# Shaping a minibinder against a Bacillus DUF1433 protein

The starting design is a helical minibinder of 63 residues. It lays its second and third helices across the strands of its target, a DUF1433 domain-containing protein from Bacillus. All structures and binding effects described here are computed, and none has been measured in a laboratory.

Target sequence: MRKRYLFLIIVIILIFFGGYKYREHKNEQKEQVIKDKAEKVAIQYFKEQENLDITVTKFKFTPSDLGSIFVSGHVTTEPTRRILAVVNYKDNYKVESTGLDEEKK

Starting design: MSKKEKAEALKEVIAKIVKASGGNLSKKMKKELLFIAMSFLQKLDDDDLEDEVFNEIFSILEQ

Computed backbone of the complex, before any changes:
């Protein structure tokens, strides 16, 4: 009888752990899709608006109710010339704000 | 000012803005504050400090 209860407890733990791992995996896939699309939009924005090729290096999500992701990087040929883009992934990946460091002499 | 002192000053300014607002910051204003904060933090050239302080400001704004 005690071995039956231990078996049931172990099964419940495994179901909970499996569900946690599944949800974690799905969230990571969802975030990666957002990052990929936001990267493409940011690259296109700087190419079209600034005629600059950028290298994206980092992403930072805002709080989920804000619906935006920060895309960070630099001008490809000028690594110290940083860029920042705010992309609204809940509103058709619109670029809400951008930052571009001044060109260094 | 050191990089850490500059980052602490930024956090203090954000915290004061939130306090003055009575917690009534719009989503648009929160995004603008985060954008300004990240623009400032990037100029410190310290990725670990940037990530740490951004997360702290994120928490301040999410309260």
């Amino acid at each position: 009888m005690r071995k039956r209860y231990l078996f049931l407890i172990i099964v419940i733990i495994l179901i909970f752990f499996g569900g946690y791992k599944y949800r974690e995996h799905k969230n990571e896939q969802k975030e990666q899709v957002i990052k990929d699309k936001a990267e493409k939009v940011a690259i296109q924005y700087f190419k079209e608006q600034e005629n600059l090729d950028i290298t994206v290096t980092k992403f930072k999500f805002t709080p989920s109710d804000l619906g935006s992701i920060f895309v960070s990087g630099h001008v490809t040929t000028e690594p110290t010339r940083r860029i920042l883009a705010v992309v609204n992934y809940k509103d058709n990946y619109k670029v809400e704000s951008t930052g571009l460091d001044e060109e260094k002499k | 000012m050191s990089k850490k002192e500059k980052a602490e000053a930024l956090k203090e300014v954000i915290a004061k803005i939130v306090k003055a607002s009575g917690g009534n910051l719009s989503k648009k204003m929160k995004k603008e504050l985060l954008f300004i904060a990240m623009s400032f933090l990037q100029k410190l050239d310290d990725d670990d400090l940037e990530d740490e302080v951004f997360n702290e400001i994120f928490s301040i704004l999410e309260q």

On helix 2, the binder's Leu34, Phe35 and Met38 cover a patch that includes target Phe70, Leu84 and Val86, while its Lys27, Lys30 and Lys31 gather around target Leu66. Helix 3 presents Asp47, Glu50 and Asp51 to the region of target Lys58 and Lys60. Each step mutates the baseline, meaning the best design so far.

## 1. Position 35

What happens when binder Phe35 is changed to Ser?

Result: The design ranks far lower than the start. The phenyl ring on helix 2 lies against target Leu84, Val86, Ser97 and Thr98, whereas the serine variant has no reliable predicted placement. A small polar residue probably leaves this largely nonpolar patch uncovered.

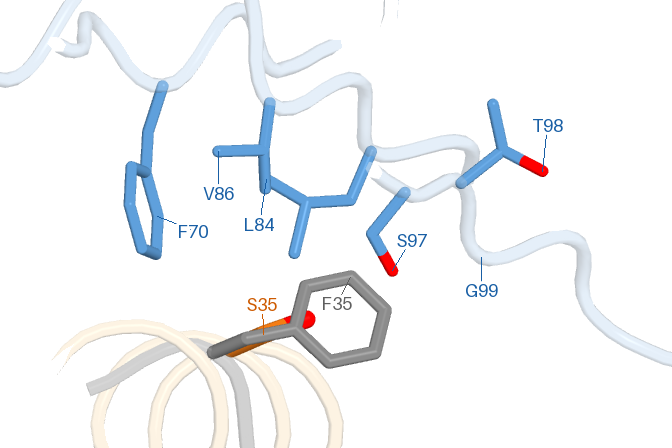
Phe35 to Ser near target Leu84, Val86, Ser97 and Thr98, with the old side chain gray, the new one orange and target residues blue. Throughout, dashed lines are the polar contacts of just the one model drawn; only those that persist from model to model count as bonds in the text.

## 2. Position 42

How does Gln42 to Met, on helix 2, compare with the start?

Result: It ranks higher and becomes the baseline. Glutamine hydrogen-bonds to target Ser72 and makes a backbone hydrogen bond with target Arg82. Methionine instead nestles against these residues and target Leu84, suggesting that a flexible nonpolar chain suits this edge of the patch. Binder Met38 and Glu50 also gain contact with target Lys60.

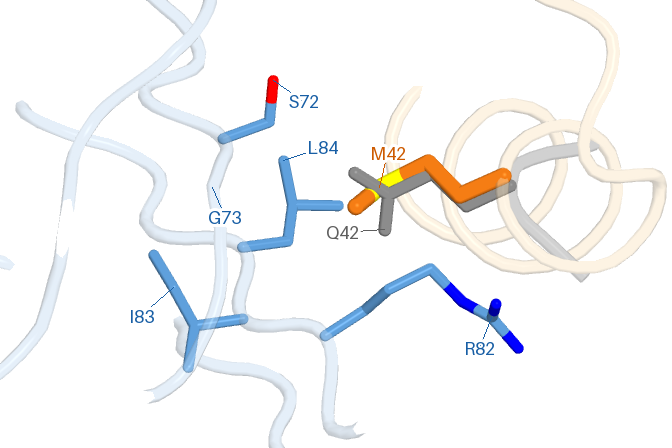
Gln42 to Met beside target Ser72, Arg82 and Leu84.

## 3. Positions 42 and 51

What follows from combining Met42 to Leu with Asp51 to Ile?

Result: The modelled interaction gets much weaker, so the baseline stays. No dependable binding arrangement emerges. Isoleucine cannot keep the salt bridges from helix 3 to target Lys58 and Lys60, and branched leucine may fit methionine's site poorly. Either mutation could be responsible.

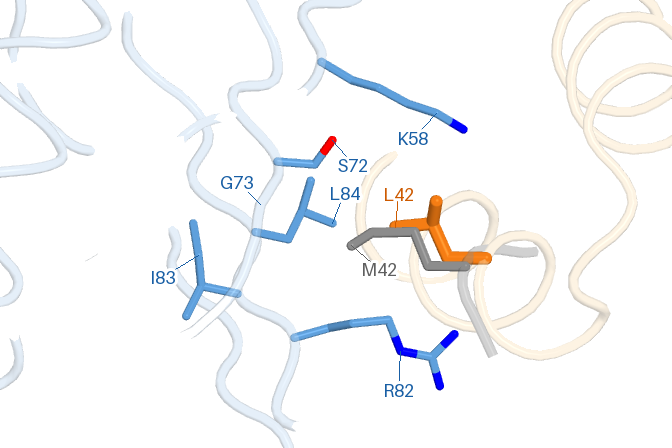
Met42 to Leu with target Ser72, Arg82 and Leu84.

## 4. Position 62

What does Glu62 to Ser do at the end of helix 3?

Result: The modelled interaction gets stronger, and Ser62 is kept. Glutamate rests on target Pro63 but puts its negative charge near target Asp65. Serine only grazes the proline, so relief from repulsion probably outweighs the lost packing.

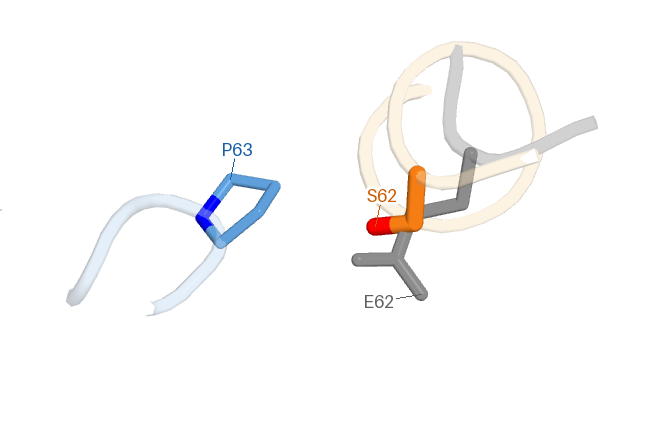
Glu62 to Ser next to target Pro63.

## 5. Positions 39 and 43

How do Ser39 to Gln and Lys43 to Ser fare together on helix 2?

Result: The pair ranks higher, and both enter the baseline. Position 39 keeps a faint contact with target Leu84 and now brushes Gly99. Position 43 still skims target Arg82 but no longer reaches Asp101. Binder Met42 gains a backbone hydrogen bond with that arginine. This bond, or the removal of a positive charge near the arginine, may help, but neither mutation can be credited alone.

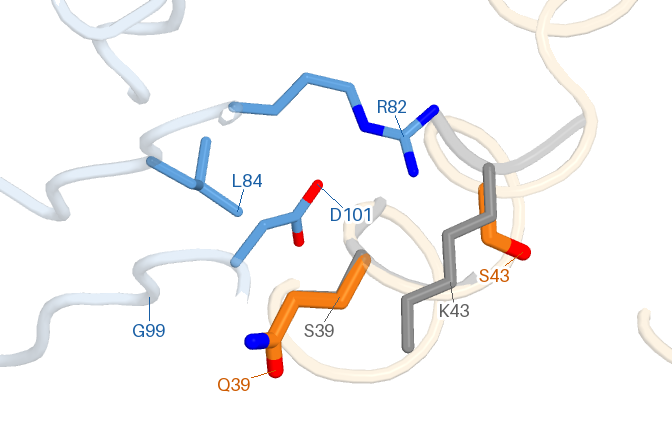
Ser39 to Gln and Lys43 to Ser among target Arg82, Leu84, Gly99 and Asp101.

## 6. Positions 31 and 42

Where does a design with Lys31 to Ile and Met42 to Tyr rank?

Result: It ranks far lower and is set aside. Binder Lys31 hydrogen-bonds to target Ser68 and the Leu66 backbone, forms a salt bridge with Glu96, and touches Val86. Isoleucine retains only packing against Leu66. Tyrosine gains a hydrogen bond to the backbone of target Gly73 but loses Leu84. The missing lysine network is a plausible cause, though tyrosine may contribute.

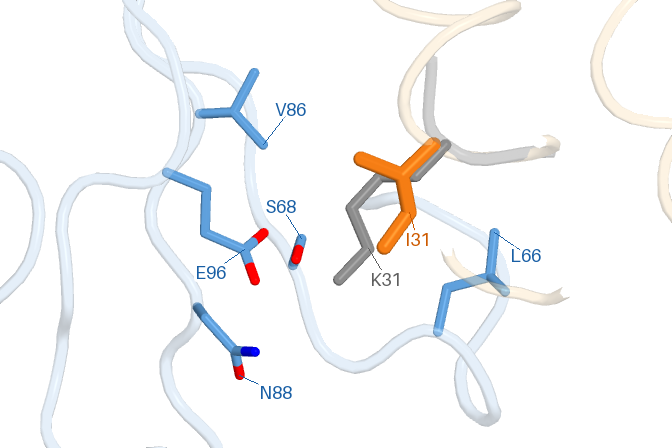
Lys31 to Ile facing target Leu66, Ser68 and Glu96.

## 7. Positions 35 and 39

What is the effect of Phe35 to Val together with Gln39 to Ile?

Result: The modelled interaction becomes far weaker, and neither is kept. Valine touches target Phe70 but gives up the ring's contacts with Leu84, Val86, Ser97 and Thr98. Isoleucine still brushes target Leu84 and loses Gly99. Valine is probably too short to cover the patch, although its effect is not isolated.

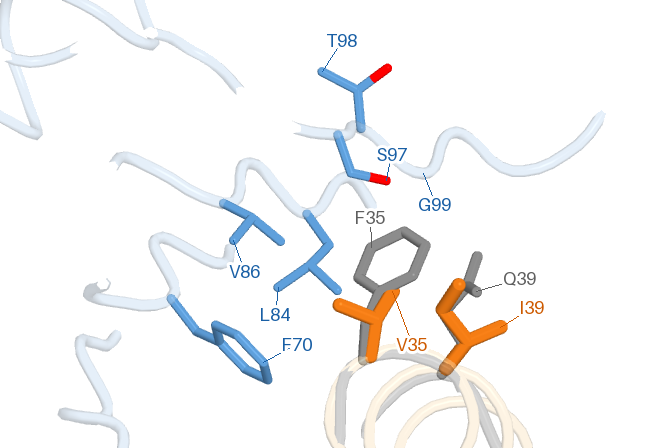
Phe35 to Val and Gln39 to Ile over target Phe70, Leu84, Val86 and Gly99.

## 8. Positions 31 and 47

How does the design respond to Lys31 to Tyr plus Asp47 to Trp?

Result: It ranks much lower, leaving the baseline in place. The variant cannot be positioned with confidence, so its contacts are unknown. Neither aromatic residue can replace the salt bridge it removes, from binder Lys31 to target Glu96 or from binder Asp47 to target Lys58. Added bulk may also hurt.

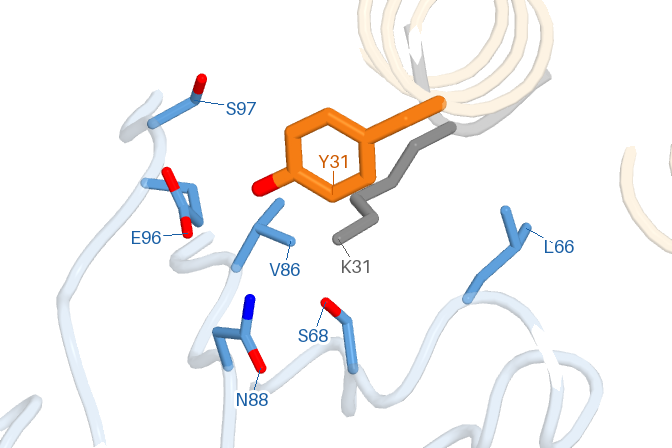
Lys31 to Tyr near target Leu66, Ser68 and Glu96.

## 9. Positions 35 and 50

What comes of pairing Phe35 to Ala with Glu50 to Asn?

Result: A much weaker modelled interaction rules the pair out, and the binder's placement is uncertain. Alanine lacks the ring that covers target Leu84 and Val86, while asparagine lacks the charge that pairs with target Lys58. Step 1 suggests that losing the ring could be enough.

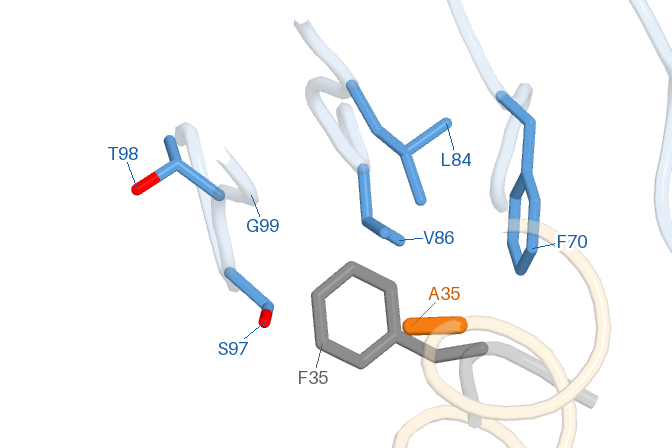
Phe35 to Ala above target Leu84, Val86, Ser97 and Thr98.

## 10. Positions 30 and 62

How do Lys30 to Tyr and Ser62 to Gln affect the ranking?

Result: The design ranks far lower, and both are dropped. Tyrosine keeps lysine's contact with target Leu66 and adds Pro63, which glutamine, like serine, hardly reaches. Binder Lys27 gains a hydrogen bond to the backbone of target Asp65, while binder Lys31 stops packing against target Ser68. These modest shifts do not explain so large a fall.

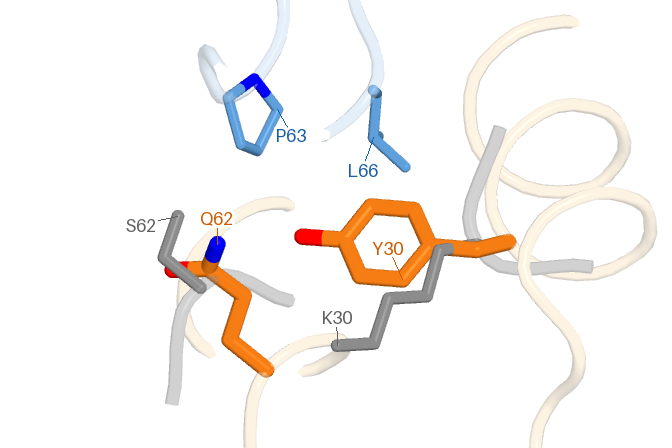
Lys30 to Tyr and Ser62 to Gln around target Pro63 and Leu66.

## 11. Position 58

What happens with Phe58 to Tyr on the binder's helix 3?

Result: The ranking is essentially unchanged, and the baseline stands. Both rings lie against target Thr62 and Pro63, so the added hydroxyl appears to offer little.

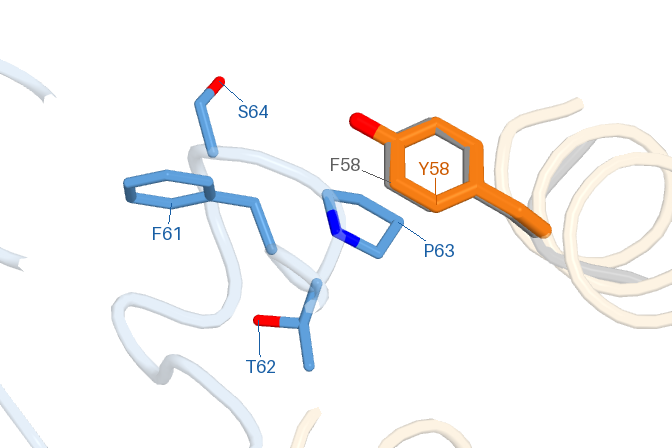
Phe58 to Tyr alongside target Thr62 and Pro63.

## 12. Position 50

What does Glu50 to Asp do on helix 3?

Result: The modelled interaction gets much weaker, so glutamate stays. It forms a salt bridge with target Lys58 and leans on Lys60, whereas aspartate holds no lasting contact. Binder Leu34 also loses target Thr62, binder Met38 loses target Lys60, and binder Asp47 loses its salt bridge to target Lys58. Since the charge is the same, aspartate's shorter reach is the likely cause.

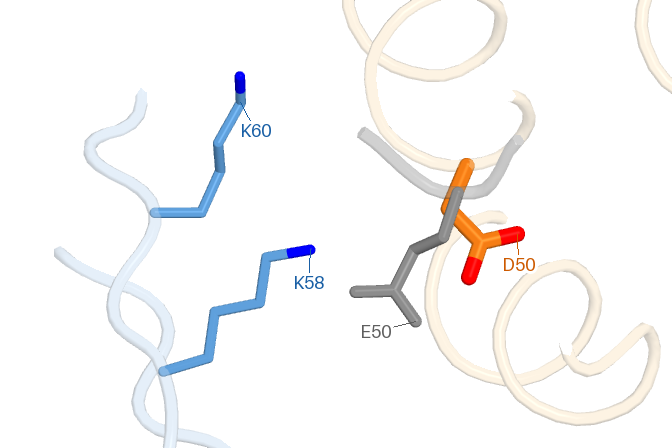
Glu50 to Asp opposite target Lys58 and Lys60.

## 13. Position 43

How does Ser43 to Ala compare with the baseline?

Result: The two rank about level, and serine is retained. Either residue only skims target Arg82, which suggests that the hydroxyl matters little here.

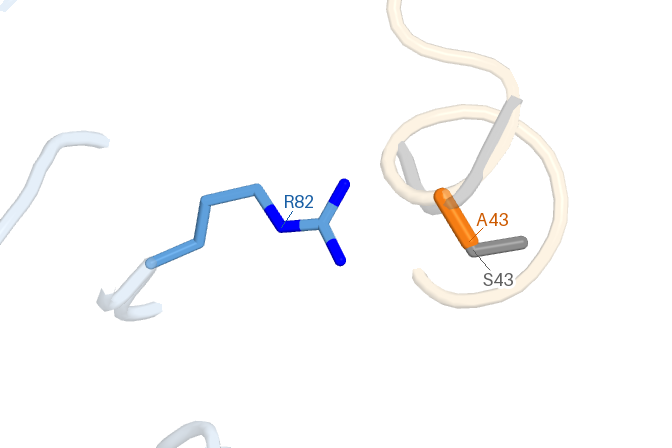
Ser43 to Ala beside target Arg82.

## 14. Position 58

What follows when binder Phe58 is changed to Ser?

Result: This design ranks higher and becomes the baseline. Serine keeps the contact with target Pro63 and loses the one with Thr62. A ring appears unnecessary beside this loop, but the contacts do not show why serine is favored.

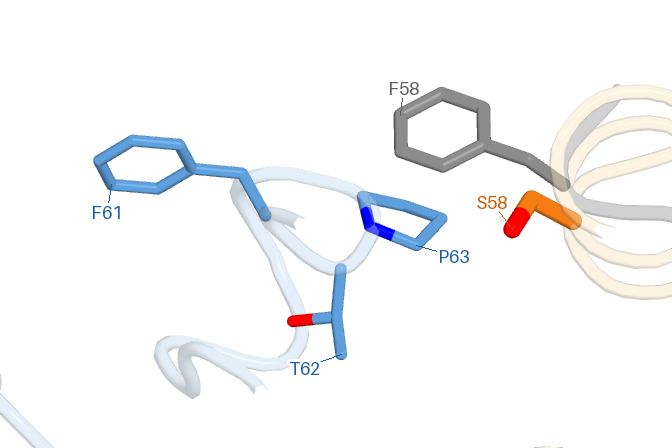
Phe58 to Ser near target Phe61, Thr62 and Pro63.

## 15. Position 31

What is the effect of Lys31 to Gly?

Result: The modelled interaction gets weaker, so lysine remains. Glycine just brushes target Leu66, losing the hydrogen bonds to that residue's backbone and to Ser68, along with the salt bridge to Glu96. This single mutation supports a role for the lysine's network, although glycine may also loosen helix 2.

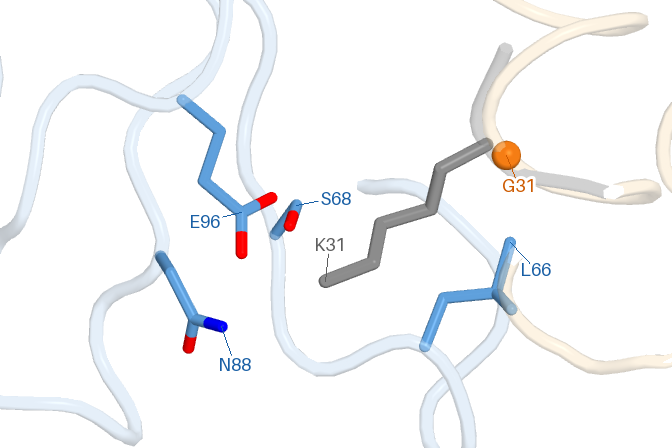
Lys31 to Gly with target Leu66, Ser68 and Glu96.

## 16. Position 30

Where does Lys30 to Arg, on helix 2, leave the design?

Result: It ranks about the same, and the baseline is kept. Arginine preserves the packing against target Leu66 and adds a salt bridge to Asp65. The costs of shedding water and ordering a long side chain may offset the new attraction.

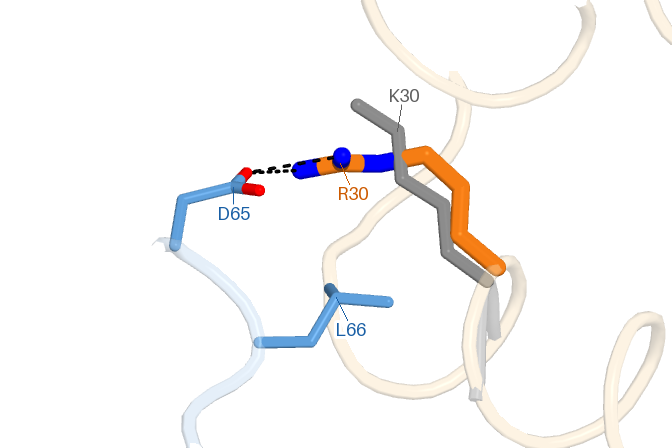
Lys30 to Arg next to target Asp65 and Leu66.

## The best design

The design from step 14 is the best overall, ranking far higher than the start with a confidently predicted interface. It carries Ser39 to Gln, Gln42 to Met, Lys43 to Ser, Phe58 to Ser and Glu62 to Ser.

Final sequence: MSKKEKAEALKEVIAKIVKASGGNLSKKMKKELLFIAMQFLMSLDDDDLEDEVFNEISSILSQ

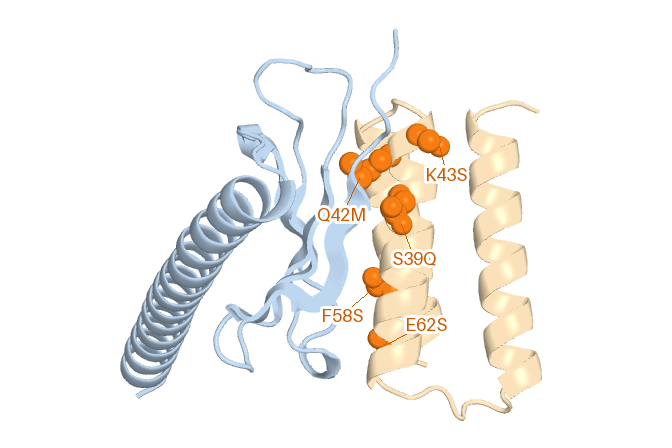
The whole final complex, with the target pale blue, the binder pale orange and side chains that differ from the start as orange spheres.

## What this target wants from a binder

The predictions favor a nonpolar center over target Phe70, Leu84 and Val86, with a large ring at binder position 35 and a flexible methionine at 42. Binder Leu34, Met38 and Phe54 complete this surface, though no step tests them.

Around that center, the predictions favor charged side chains with enough reach. Binder Lys31 engages target Leu66, Ser68 and Glu96, while binder Glu50 and Asp51 pair with target Lys58 and Lys60. Near target Pro63, small polar serines are preferred at binder positions 58 and 62. Binder position 30 accepts lysine or arginine, and 43 accepts serine or alanine.

The predictions argue against shrinking binder Phe35, shortening Glu50, removing the Lys31 side chain or placing an acidic residue near target Asp65. An added contact is not by itself a reason to expect stronger binding.